# Changing a minibinder for a rhodanese domain, one residue at a time

The target is a rhodanese domain-containing protein from Alphaproteobacteria.

Target sequence: MPRRRLAFLASALLLLAGAGEEVGWPEGGGFRTDDYRAPTPLTVPGGRTIDTQEARALFERRGAVWMDVLPAARRPEGLAPGALWRPSPRLGIPGSLWLPEAGGGALSPAVEAWFRDTLAGATGGDLGRPVVFYCLADCWRSWNAAKRAAGWGHREVLWYRDGTDGWEAAGLPTEVLHPAPGGP

Starting minibinder: QDPFADPEYQERLEEFLRDYFGPNPYRPYTGREKELEEALEKMRENGFSEEEVEAYREFMKLVRKQYR

Every structure and binding effect described here was inferred by computation, not observed in an experiment.

## Helix 3 and the central loop

The first mutant, Q66L in the binder's helix 3, was predicted to diminish binding. Q66 had rested against the target's R74 and hydrogen-bonded to its backbone. Leucine touched more of the target, reaching A73, P76 and W85 as well, but the hydrogen bond disappeared, as did a contact between the binder's N24 and the target's L91. The added nonpolar contact apparently did not repay those losses.

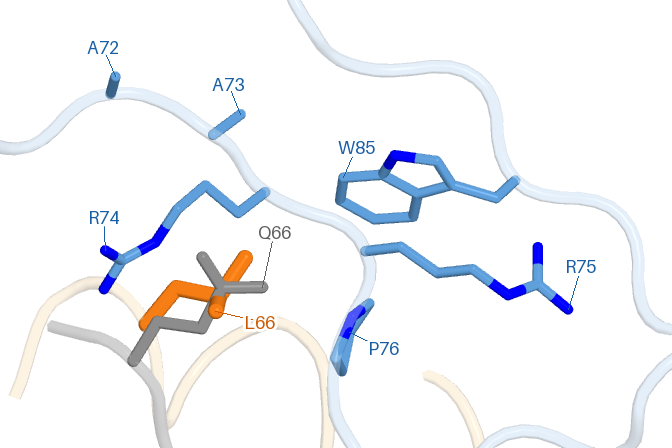
Q66L beside the target's A73, R74, P76 and W85, with the old side chain in gray, the new one in orange and target residues in blue. Throughout, dashed lines are the polar contacts of just the one model drawn; the text counts only contacts that most of the models share.

R27Q, in the binder's central loop, was predicted to be very harmful. The arginine had only grazed the target's E168, yet with glutamine the binder could not be placed reliably. So faint a contact explains little, although a positive charge may matter near the target's acidic D165 and E168.

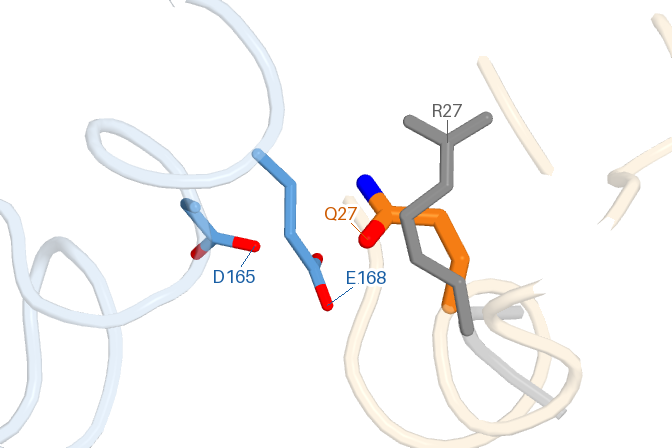
R27Q with the target's D165 and E168.

Back in helix 3, L62E was predicted to diminish binding sharply. L62 had lain against P76, G78 and L79, a nonpolar stretch of target loop, and the mutant yielded no trustworthy model of the complex. A carboxylate there would probably give up water without finding a partner for its charge.

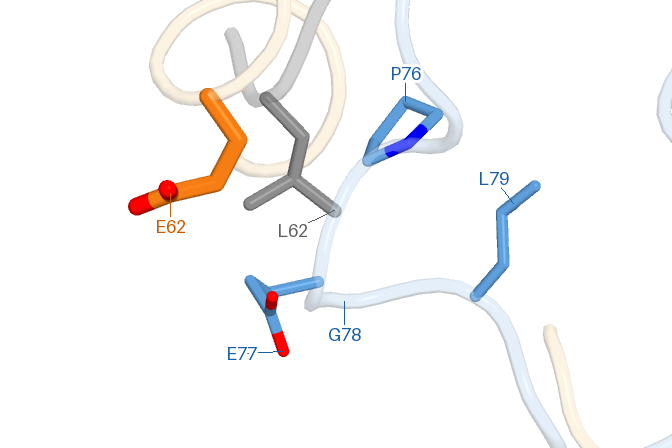
L62E at the target's P76, E77, G78 and L79.

The loop change N24Y was predicted to be harmful. Asparagine had touched the target's L91 and hydrogen-bonded to its E168, whereas the much larger tyrosine leaned on P89 instead. Other contacts shifted too: the binder's R27 gained a salt bridge to E168, while its R32 lost one to the target's D138. The ring may have been too bulky for the original arrangement.

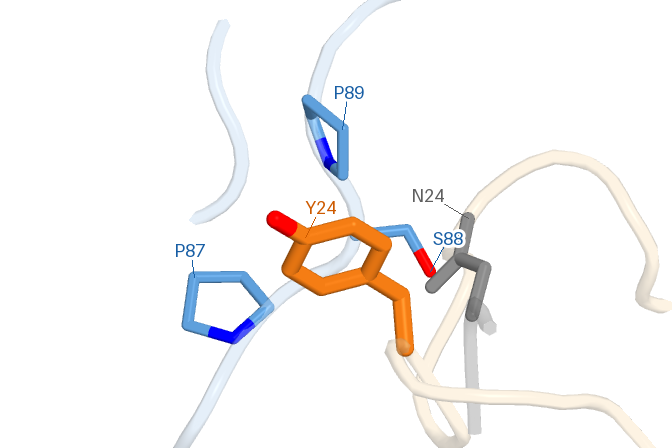
N24Y near the target's P87, S88 and P89, with the old binder laid onto the new pose.

A smaller residue at the same position, N24T, was predicted to diminish binding severely. No dependable binding pose emerged to replace the one in which asparagine met the target's L91 and E168. Threonine is polar too, but it branches right next to the backbone, which may not suit the shape of this loop.

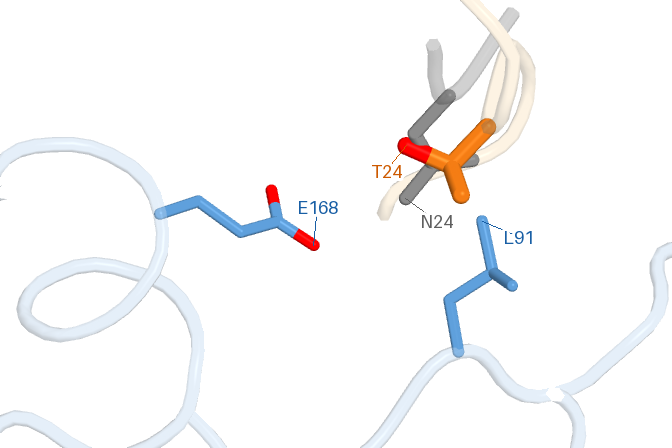
N24T with the target's L91 and E168, the mutant laid onto the earlier design's pose.

## Helix 1 and the tip of helix 3

E14A, in the binder's helix 1, was predicted to be harmful. Glutamate had just brushed the target's R86, and alanine kept no consistent contact. Farther away, the binder's L62 lost touch with the target's L79. The local contacts offer only a weak explanation, but a negative charge near R86 may be useful even without a salt bridge.

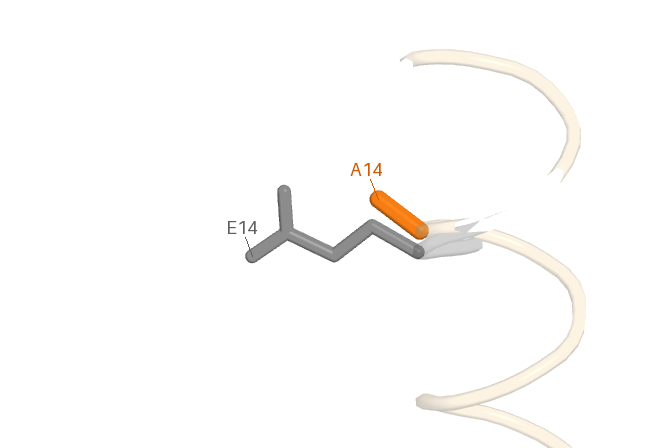
E14A, with no target residue close enough to be drawn.

At the tip of helix 3, Y67F was predicted to boost binding. Tyrosine had contacted the target's L70 and P71, with a backbone hydrogen bond to R141. Phenylalanine, which lacks only the hydroxyl, settled against P71 and A73 without that bond. Meanwhile the binder's P25 gained contact with the target's P89 and L91, and its E14 came to rest on R86, though a few other contacts faded. A plain nonpolar ring seemed to suit the proline and alanine, and perhaps let the central loop seat better. This mutant became the incumbent.

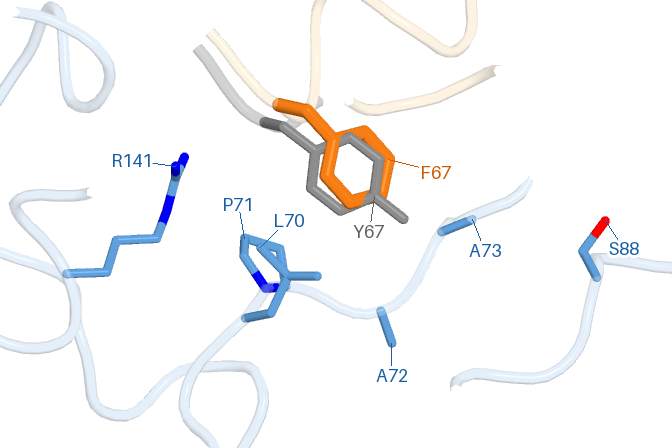
Y67F among the target's L70, P71, A73 and R141.

## The central loop and position 67

Reversing a loop charge with R27E was predicted to be very harmful. In the incumbent, R27 formed a salt bridge with the target's D165, but glutamate found no lasting partner. The neighboring binder residues suffered as well, with N24 losing its hydrogen bond to the target's E168 and Y26 its bond to the backbone of A73. Together with R27Q, this suggested that the acidic patch favors a positive charge.

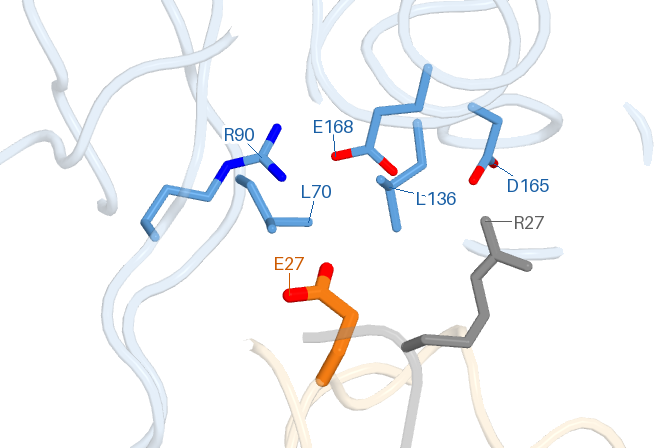
R27E with target residues including R90, D165 and E168.

N24D was predicted to be harmless, leaving binding about where it was. Asparagine's hydrogen bond to the target's E168 gave way to two negative charges sitting close together, and the binder's R68 lost a backbone hydrogen bond to the target's R141. The contacts alone would have suggested a penalty. Since aspartate has nearly the shape of asparagine, unlike tyrosine or threonine, shape may count for more here than the hydrogen bond. With no gain, the incumbent kept N24.

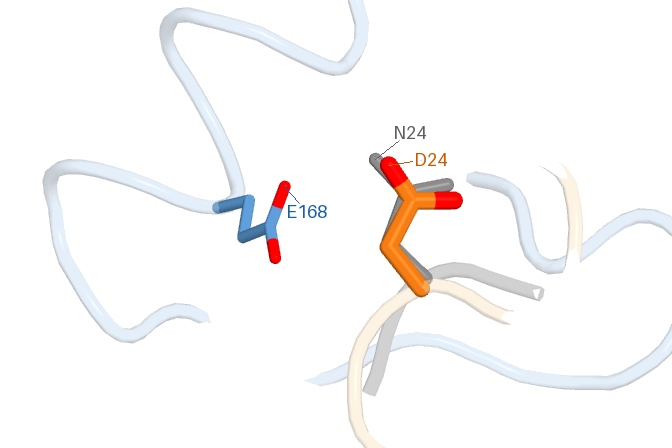
N24D next to the target's E168.

For F67E, the prediction was a steep fall in binding. The ring that had covered the target's P71 and A73 was gone, and no credible pose was found. The target's R141 is nearby, but any attraction to it seemingly could not make up for placing a charge on a nonpolar patch.

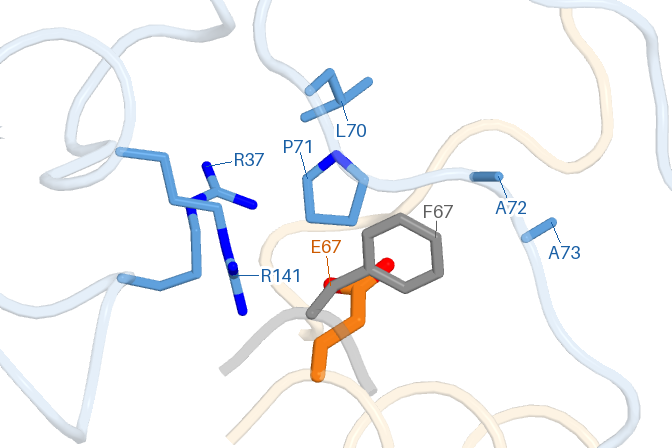
F67E with the target's R37, P71, A73 and R141.

T30P, farther along the central loop, was predicted to diminish binding greatly. T30 had touched the target's L136 and used its own backbone to hydrogen-bond with R37, while the proline mutant's placement was too uncertain to interpret. Proline has no backbone NH and restricts how the chain can turn, either of which might have disrupted this anchor.

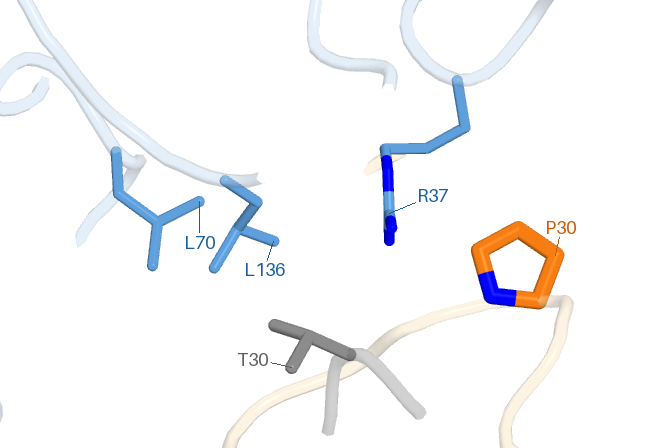
T30P near the target's R37, L70 and L136, the mutant laid onto the earlier design's pose.

Y26S, in the same loop, was predicted to be very harmful. Tyrosine had nestled among the target's L70, S88, P89 and R90 and hydrogen-bonded to the backbone of A73, bridging two stretches of the target chain. Serine made only glancing contact with S88 and P89. It retained a hydroxyl, but evidently had neither the bulk to fill the site nor the length to reach across it.

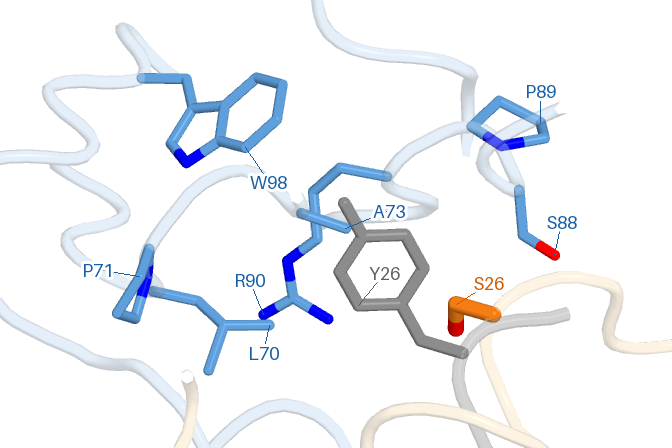
Y26S among the target's L70, A73, S88, P89 and R90.

## The N-terminal loop and the rest of the binding face

Near the binder's N-terminus, F4L was predicted to be helpful. Leucine did what phenylalanine had done, touching the target's A83 and keeping a backbone-to-backbone hydrogen bond with L84. The differences lay elsewhere: the binder's L62 regained contact with the target's L79, and its Q10 lost a hydrogen bond to the backbone of L84. The smaller side chain may have let the target loop sit closer to helix 3, though the contacts do not settle the reason. The incumbent now carried both F4L and Y67F.

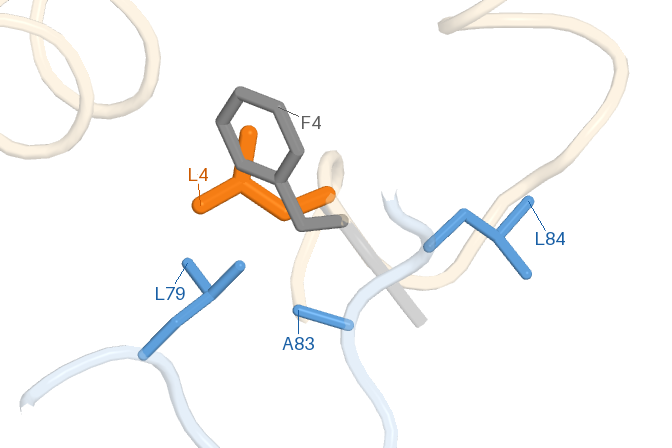
F4L beside the target's L79, A83 and L84.

F67H was predicted to diminish binding drastically. Phenylalanine had sat on the target's P71 and A73, but with histidine the complex could not be modelled with any certainty. Histidine's ring is aromatic but smaller and far more polar, so aromatic character alone did not appear to be enough.

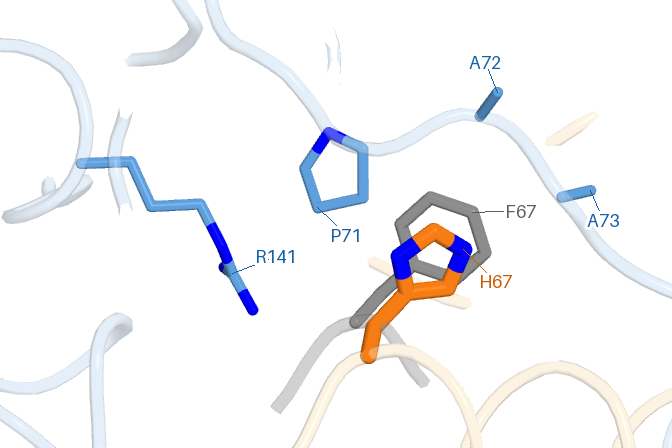
F67H near the target's P71, A73 and R141, the mutant laid onto the earlier design's pose.

In the central loop, P25V was predicted to be highly harmful. Valine preserved proline's backbone hydrogen bond to the target's S88 and its contact with P89, but leaned on S88 in place of L91. The binder's L62 also slipped off the target's L79. These are modest shifts for so large an effect, and proline may additionally have been holding the loop in shape.

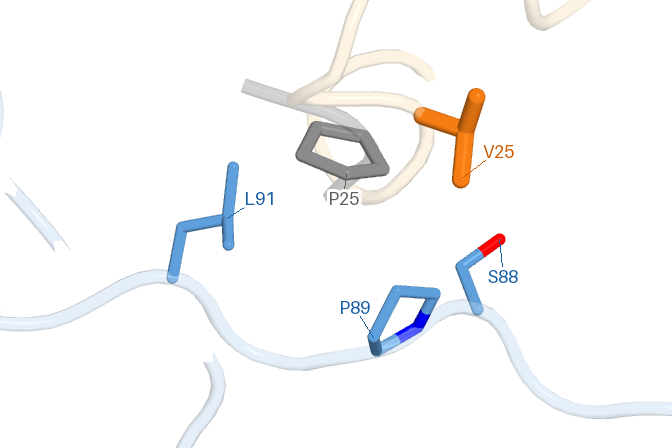
P25V against the target's S88, P89 and L91.

The helix 1 change E14I was predicted to diminish binding strongly. Glutamate had lain against the target's R86, whereas isoleucine held no regular contact with the target, and the binder's P7 came away from the target's L84. As with alanine, a nonpolar residue seemed a poor substitute for a long, acidic one beside an arginine.

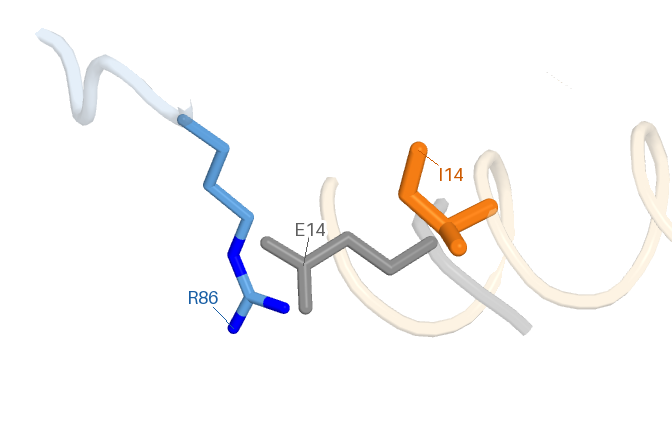
E14I with the target's R86.

Restoring the original tyrosine with F67Y was predicted to be harmful. It kept phenylalanine's contacts with the target's P71 and A73 and added L70 and a backbone hydrogen bond to R141. However, the binder's P25 lost its hold on the target's S88, P89 and L91. This mirrored Y67F, supporting the idea that the hydroxyl affects how the central loop sits, and showing that a residue can gain contacts while the whole design loses ground.

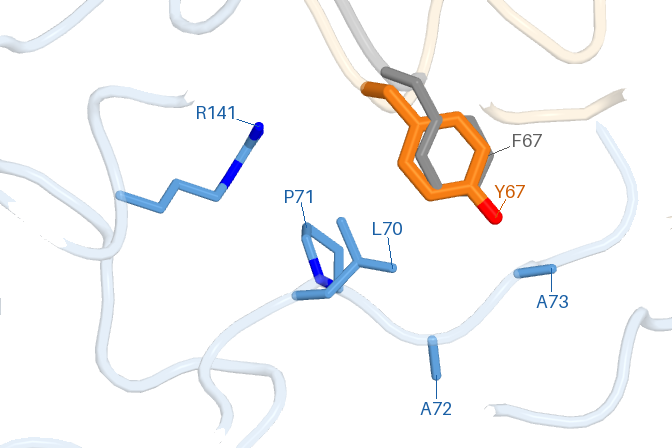
F67Y among the target's L70, P71, A73 and R141.

A5I, in the N-terminal loop, was predicted to diminish binding. Alanine had skimmed the target's G82, A83 and L84, and isoleucine pressed more firmly on G82 and A83. Its binder neighbors paid for this, as L4 lost contact with the target's A83 and P7 with L84. The branched side chain probably crowded them out.

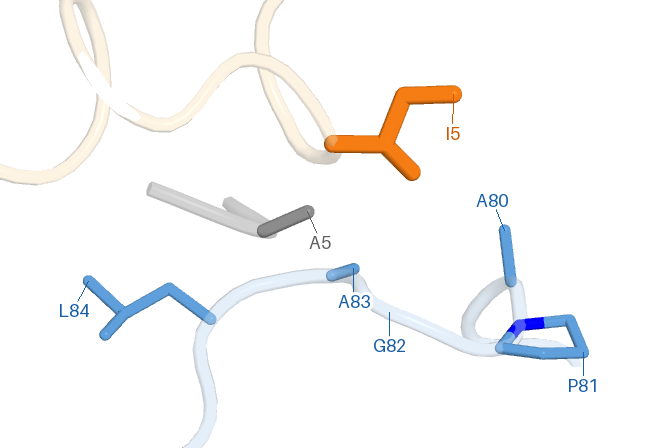
A5I along the target loop from A80 to L84.

## What the target asks of a binder

The best design carried F4L and Y67F, and was predicted to bind far better than the starting one, with a confidently modelled interface.

Best design: QDPLADPEYQERLEEFLRDYFGPNPYRPYTGREKELEEALEKMRENGFSEEEVEAYREFMKLVRKQFR

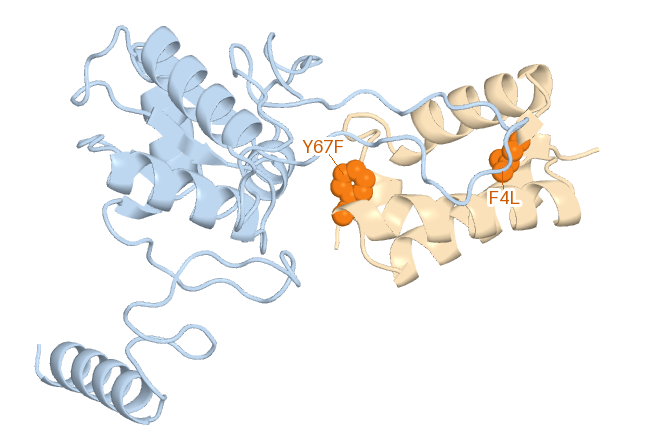
The whole final complex, with the target in pale blue, the binder in pale orange and the changed side chains, L4 and F67, as orange spheres.

The predictions favor nonpolar side chains on helix 3, facing the target's loops. The binder's F67 covered the target's P71 and A73, where phenylalanine was preferred to tyrosine and strongly preferred to histidine or glutamate. The binder's L62, with the untested F59 and V63, met the patch around the target's P76, L79 and W85. Position 66 was the polar exception, favoring a glutamine that could bond to the backbone of the target's R74.

In the binder's central loop, the predictions favor proline at 25, a large tyrosine at 26 and threonine rather than proline at 30. They also favor arginine at 27, near the target's D165 and E168, and asparagine or the similarly shaped aspartate at 24. Toward the N-terminus, they favor leucine at 4, a small residue at 5 and glutamate at 14, beside the target's R86.

The changes to avoid, by these predictions, are putting charge on the nonpolar patches, removing the charges that face oppositely charged target residues, and disturbing the shape of the central loop. Extra contacts at a single position deserve caution too: Q66L, F67Y and A5I each gained some locally, lost others, and were predicted to bind less well.